The target is a bacterial DUF6292 domain-containing protein with the sequence: MDPDPDLDFDDAPTRGLQRYVKAVAVELGLAGECTYADPGPPATAYLAVDGNLPSFPDRDLALQWDEEYGWAAAVETRSGEPPIVISYLGGDVLSTPAAVAAFLAALLHDAHPGDPRPIRLRAYGAADDFVDRLSTYPP

The starting binder is a nanobody, numbered sequentially rather than by an antibody scheme: EVQLVESGGGLVQPGRSLTLSCAASGFTISGKFLGWYRQAPGKQRELVAAIYSEYAYYADSVKGRFTISRDNAKNSIYLQMNSLRPEDTALYYCAAKRILRPRDTYWGQGTQVTVSS

Computed backbone of the complex, before any changes:
């Protein structure tokens, strides 16, 4: 007997989010247990990354994503709950896995990609193609 | 065994051009973060240029003068250096890194570039 039927309620955007985050994780060589996706609203995702930024050698590094601001690199804090965002990738909220990988690689190797200032790429609920793009994201 | 072999270094006059090549063997360069680094005497090694997929990055001191490229079919990485200056004098290293393993870098032995009149 399966006591958790909630997995049967995933809709097309939620399954699409899982596929998108997995595609990014695969490009980065991350195992599934390093990733987390929440359909929201607003939709969010988190990838735990091995490695440290040169400027923050003692802090854990992560990639964060949300449907409004896209991808960002952040470092964990010791005393505060919110991580500190170092840089936003910008551009397409559904940036290709290769673009996300290049962003992370550049950060890890002393380049300065992206923008430290948050720029909203789209609003939750906007009349755009985001939900369709996510719902049809390839396996 | 894994090797990166640089070539194309030498002594050149200021304002001239030079092309560095780096041939990889024992692994494929596809999917790697590929870079050129340099180290001048008494200075720390610094990133000059890097490429991943279609995205290239350059140090500010070389933007507009240097171009990194790769040829996956030849398993090789290149650095075109134009308008060379004495400040570009350094030992140049090719490197290949996995994104998640920045400490596990494959390095070449280096090729010397000397820019002097």

All structures and effects on binding described here are computed, not measured.

The binder is first altered by Y52D/Y57L, and its predicted grip on the target is greatly loosened. In the starting CDR2, Y52 hydrogen-bonds to target E27 and rests on A101 and A102, while Y57 covers target A106, A111 and P113. The variant cannot be placed reliably, plausibly because both rings are gone, and the starting design remains the incumbent.

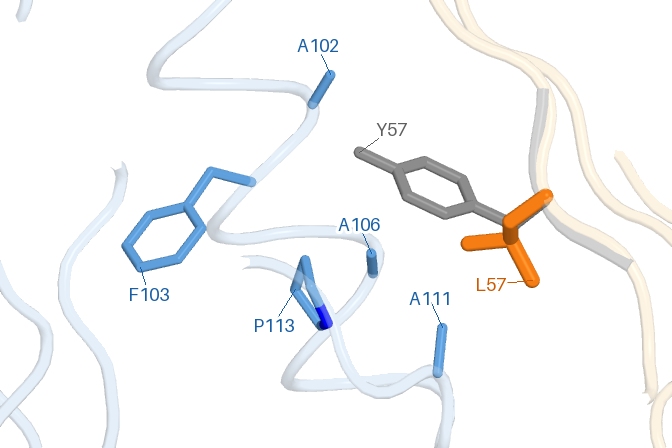
Y57L is overlaid on the earlier pose near target A102, A106, A111 and P113, with the old side chain gray, the new one orange and target residues blue. Throughout, dashed lines are the polar contacts of just the one model drawn; a bond that most other predictions lack is treated as absent in the text.

With F33Y/A56P, predicted binding improves, and this variant becomes the incumbent. In CDR1, Y33 keeps the phenylalanine's contacts with target A105, A106 and H109, while CDR2 position 56 has no steady contact before or after. Elsewhere, binder Y37 gains a hydrogen bond to target D110, Y57 trades packing on target A106 for a hydrogen bond to the H112 backbone, and L100 reaches target L104. The benefit may lie in this resettling, though neither edit can be credited alone.

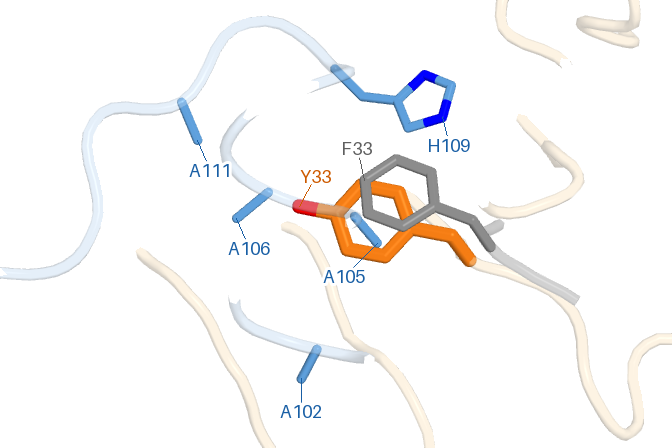
F33Y is shown beside target A105, A106 and H109.

With Y33V/Y55S, the modelled complex seems far more loosely bound. The incumbent's Y33 lies against a target helix, and its CDR2 residue Y55 hydrogen-bonds to target T96 while covering A98, A99 and A102. No dependable pose emerges; the smaller replacements probably cannot span this alanine-rich surface.

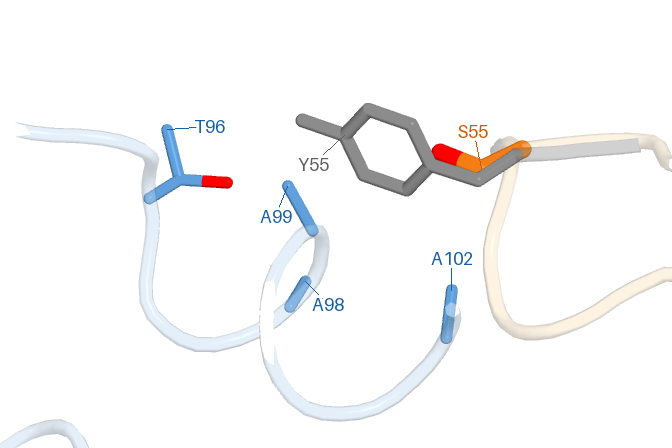
Y55S is overlaid on the earlier pose near target T96, A98, A99 and A102.

Swapping in I99F yields a much weaker predicted binder. In CDR3, I99 touches target A105, and its backbone hydrogen-bonds to H109. This edit alone leaves the binding mode uncertain, which suggests that side-chain shape matters here as well as hydrophobicity.

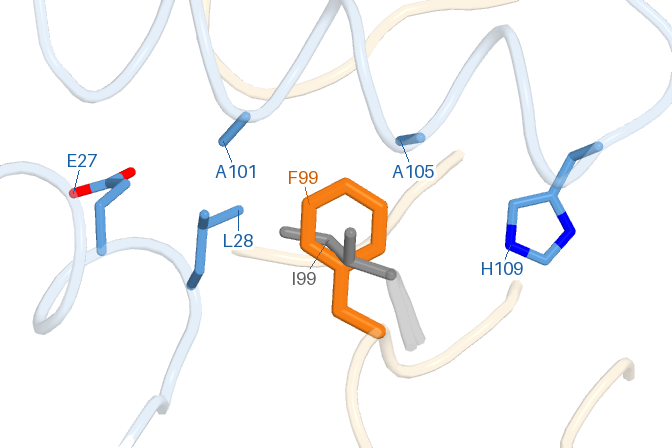
I99F is overlaid on the earlier pose near target L28, A101, A105 and H109.

For Y52N/S53H, computed binding deteriorates sharply against the incumbent. Binder Y52 hydrogen-bonds to target E27 and lies over A98, A101 and A102, whereas its neighbour S53 only grazes A98. The variant has no trustworthy pose. Asparagine can donate a hydrogen bond but presumably cannot replace the ring's packing, and histidine may add a cost of its own.

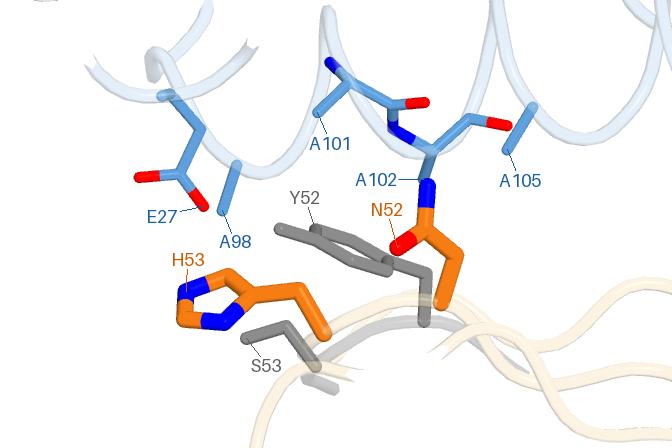
Y52N/S53H is overlaid on the earlier pose near target E27, A98, A101 and A102.

I99T/R101W makes predicted binding much weaker. The isoleucine against target A105 becomes smaller and more polar, while a CDR3 arginine without a steady partner becomes a bulky aromatic. No reliable complex results, and either lost packing or a disturbed loop could be responsible.

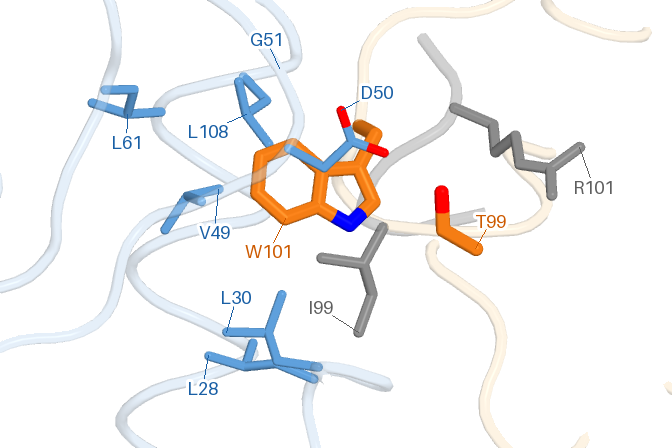
I99T/R101W is overlaid on the earlier pose near target L28, L30, V49 and L108.

The binder is next altered by R98G/R101S, which tightens its predicted grip and is carried forward. Binder position 98 keeps its backbone hydrogen bond to target H109, and position 101 still has no lasting contact. The contacts do not explain the gain, though removing two arginines may ease crowding or charge repulsion within CDR3.

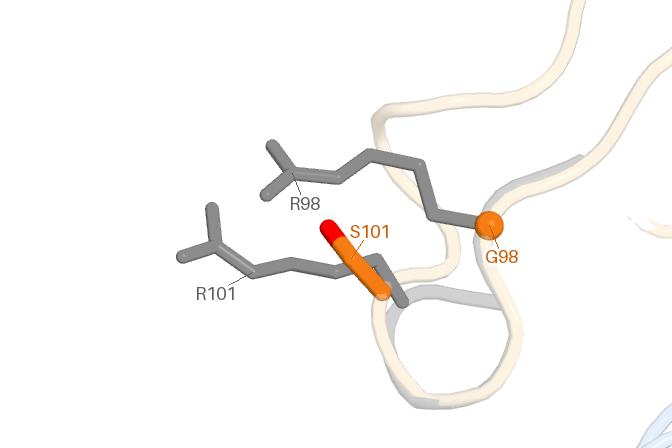
R98G/R101S is shown with no target residue close enough to draw.

In the case of K32R/L100T, predicted binding suffers badly. K32 in CDR1 makes no steady contact, whereas L100 in CDR3 meets target L104. The variant cannot be positioned with confidence. Loss of the leucine pairing is the likelier cause, although the two edits are not separated.

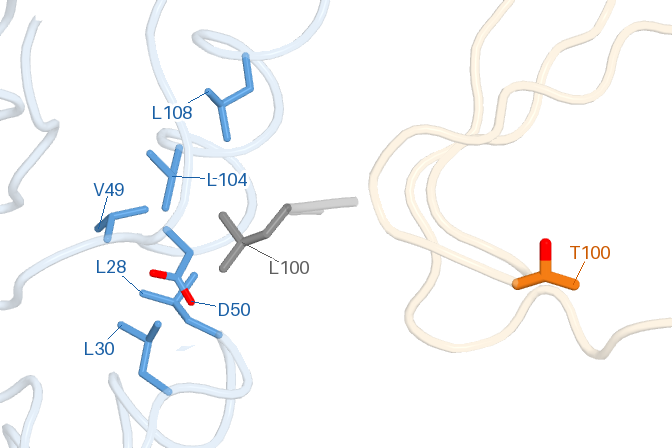
L100T is overlaid on the earlier pose near target L28, L30, L104 and L108.

With K97S, the modelled complex seems more tightly bound, and the variant becomes the incumbent. The CDR3 lysine lies against target H109 and forms a salt bridge with D110; serine instead hydrogen-bonds to H109. Binder I99 loses its backbone bond to that histidine, but P102 now settles on target L108 and H109. The shorter side chain may let the loop fit better, outweighing the lost salt bridge.

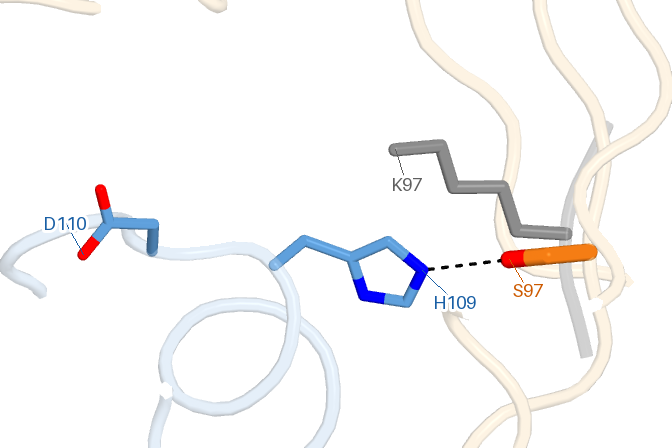
K97S is shown beside target H109 and D110.

Introducing Y33M/Y52F leaves a far weaker predicted binder. M33 retains only target H109, losing A105 and A106. F52, without a hydroxyl, loses the bond to target E27 and shifts along the helix to A102, A105, A106 and H109, while binder L100 picks up target L28. The two tyrosines may therefore help hold the binder in register.

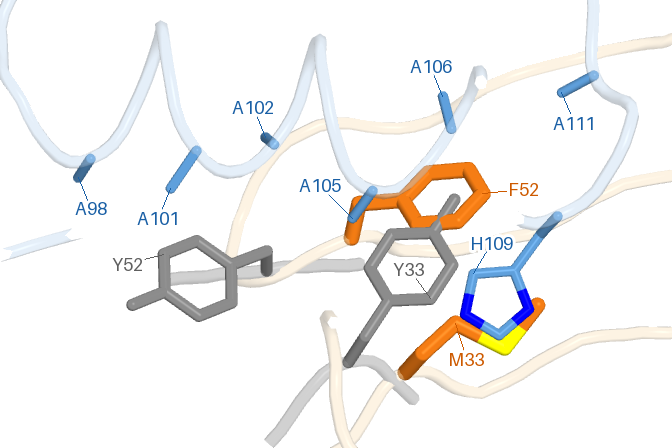
Y33M/Y52F is shown beside target A102, A105, A106 and H109.

For S53L/S97F, computed binding falls below that of the incumbent. L53 sits more fully on target A98, and F97 replaces the hydrogen bond to target H109 with packing. Framework residues Y37 and L47 gain contacts with target D110, but binder P102 leaves L108 and H109. As with lysine, a large residue at position 97 appears to keep P102 from seating.

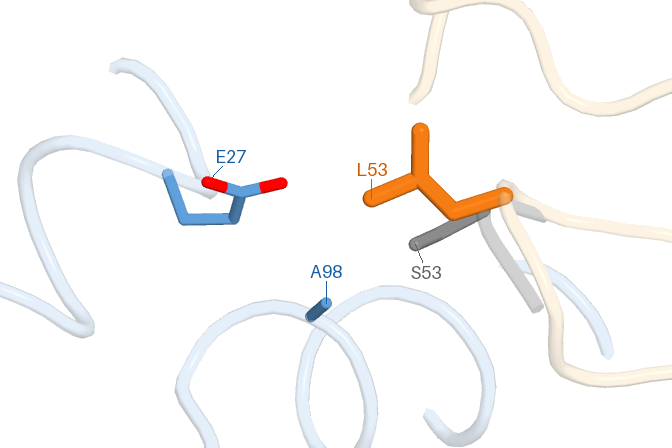
S53L is shown beside target E27 and A98.

G98H makes predicted binding essentially no different, so the incumbent keeps its glycine. Both residues merely brush target H109, and a new contact between binder L100 and target L28 brings no evident advantage. The side chain at position 98 seems to contribute little directly.

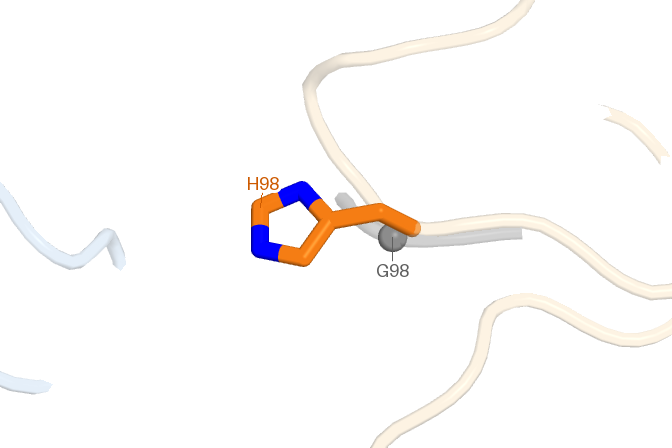
G98H is shown with no target residue near enough to draw.

When the binder is altered by Y52D/Y55S, its predicted grip is greatly loosened. The edits remove the tyrosines that hydrogen-bond to target E27 and T96 and cover the nearby alanines, and no credible pose remains. Besides the likely loss of packing, D52 could be repelled by target E27.

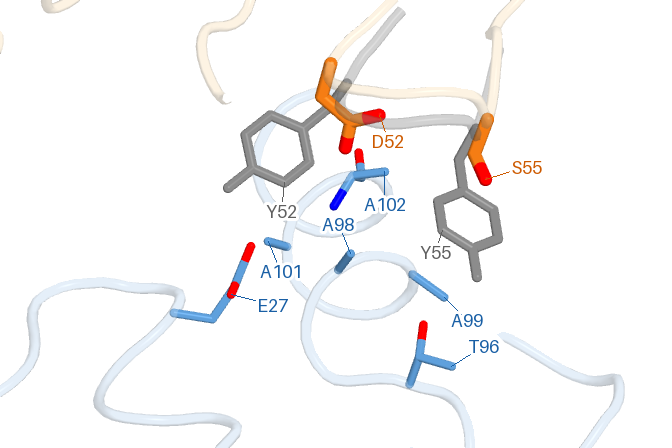
Y52D/Y55S is overlaid on the earlier pose near target E27, T96, A98 and A102.

Under Y57T/S101R, predicted binding suffers. Binder Y57 lies along target A111, H112 and P113 and hydrogen-bonds to the H112 backbone, whereas T57 only skims A106 and A111. The restored R101 scarcely reaches target H109. Threonine is probably too short to hold this target loop, though the arginine may share the blame.

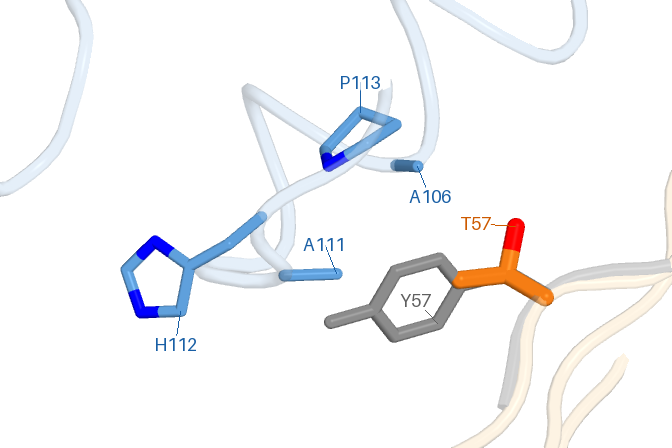
Y57T is shown beside target A106, A111, H112 and P113.

With Y33F/Y57D, the modelled complex seems more loosely bound. F33 preserves the contacts with target A105, A106 and H109, but D57 loses the bond to target H112 and makes only glancing contact with A106, A111 and P113. The contacts point to position 57 as the probable source of the loss.

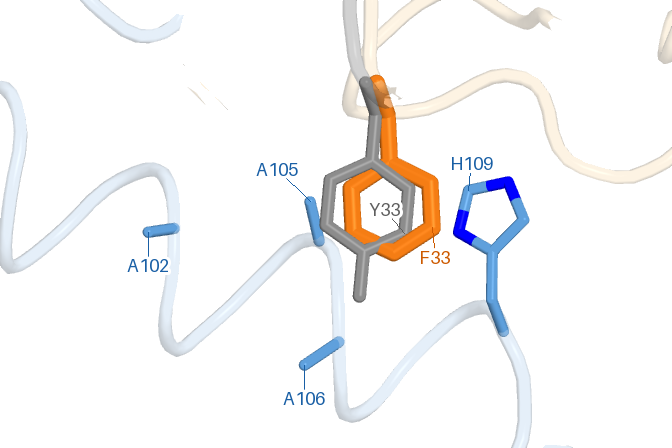
Y33F is shown beside target A102, A105, A106 and H109.

Swapping in I99F/L100I gives a much weaker predicted binder. Position 99 moves from target A105 to L28 and A101, and position 100 from target L104 to L28 and L108. Binder S97 gains packing against target H109, while P102 loses L108. Given that I99F alone is also heavily disfavored, the ring plausibly pushes CDR3 into a poorer fit.

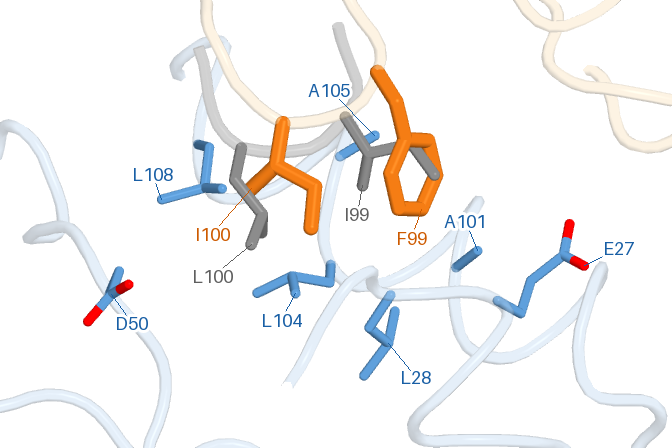
I99F/L100I is shown beside target L28, A101, L104, A105 and L108.

For I99L/L100G, computed binding deteriorates steeply relative to the incumbent. The residues replaced rest on target A105 and L104, respectively, and the variant finds no convincing placement. Glycine removes a hydrophobic side chain and may slacken the loop, so whether leucine alone is tolerated at position 99 remains open.

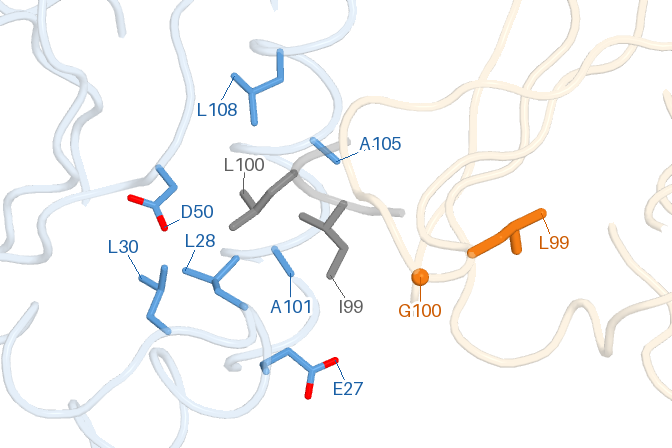
I99L/L100G is overlaid on the earlier pose near target L28, A101, A105 and L108.

S53F/Y57D makes predicted binding far weaker. F53 presses on target A98, which serine hardly reaches, but D57 again gives up the H112 backbone bond and close packing on the target loop. The loss exceeds that of Y33F/Y57D, hinting that bulk at position 53 carries its own penalty.

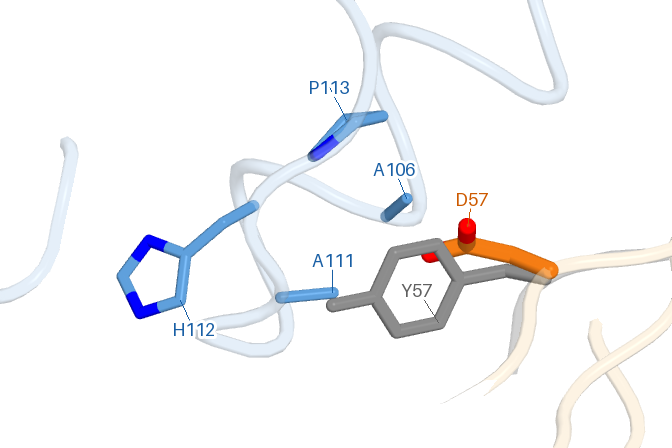
Y57D is shown beside target A106, A111, H112 and P113.

The best design overall carries F33Y/A56P/K97S/R98G/R101S. Its interface is modelled with confidence, and it is predicted to bind far better than the starting design. Its sequence is: EVQLVESGGGLVQPGRSLTLSCAASGFTISGKYLGWYRQAPGKQRELVAAIYSEYPYYADSVKGRFTISRDNAKNSIYLQMNSLRPEDTALYYCAASGILSPRDTYWGQGTQVTVSS

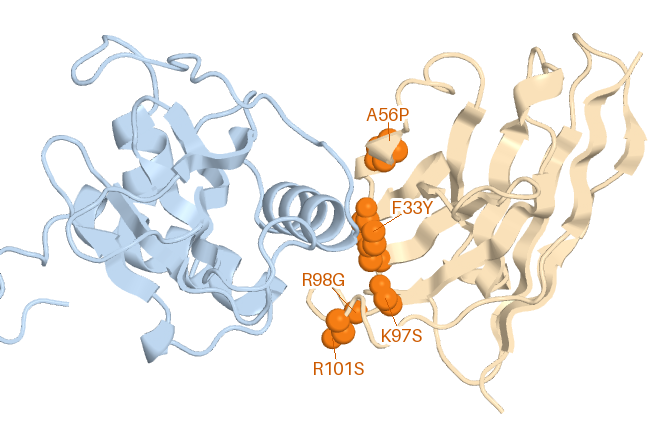
The whole final complex is shown with the target pale blue, the binder pale orange and the side chains that differ from the start as orange spheres.

The predictions favor a binder that covers the target's alanine-rich helix and adjoining loops with tyrosines, whose rings suit a surface of small side chains and whose hydroxyls can reach polar groups at its edges. Binder Y33 lies over target A105, A106 and H109, while Y52, Y55 and Y57 combine packing with hydrogen bonds to target E27, T96 and the H112 backbone, respectively. In CDR3, they favor a small polar residue at position 97 that bonds to target H109 and appears to let P102 seat, together with aliphatic I99 and L100 against target A105 and L104. Proline at binder position 56 and the removal of arginines at 98 and 101 accompany predicted gains, although their separate contributions are unresolved.

The predictions disfavor replacing the interface tyrosines with smaller or acidic residues, placing phenylalanine at position 99, shrinking I99 or L100, and adding bulk at 53 or 97. Only the preferences for serine over lysine at 97 and isoleucine over phenylalanine at 99 rest on single edits; the others are inferred from pairs.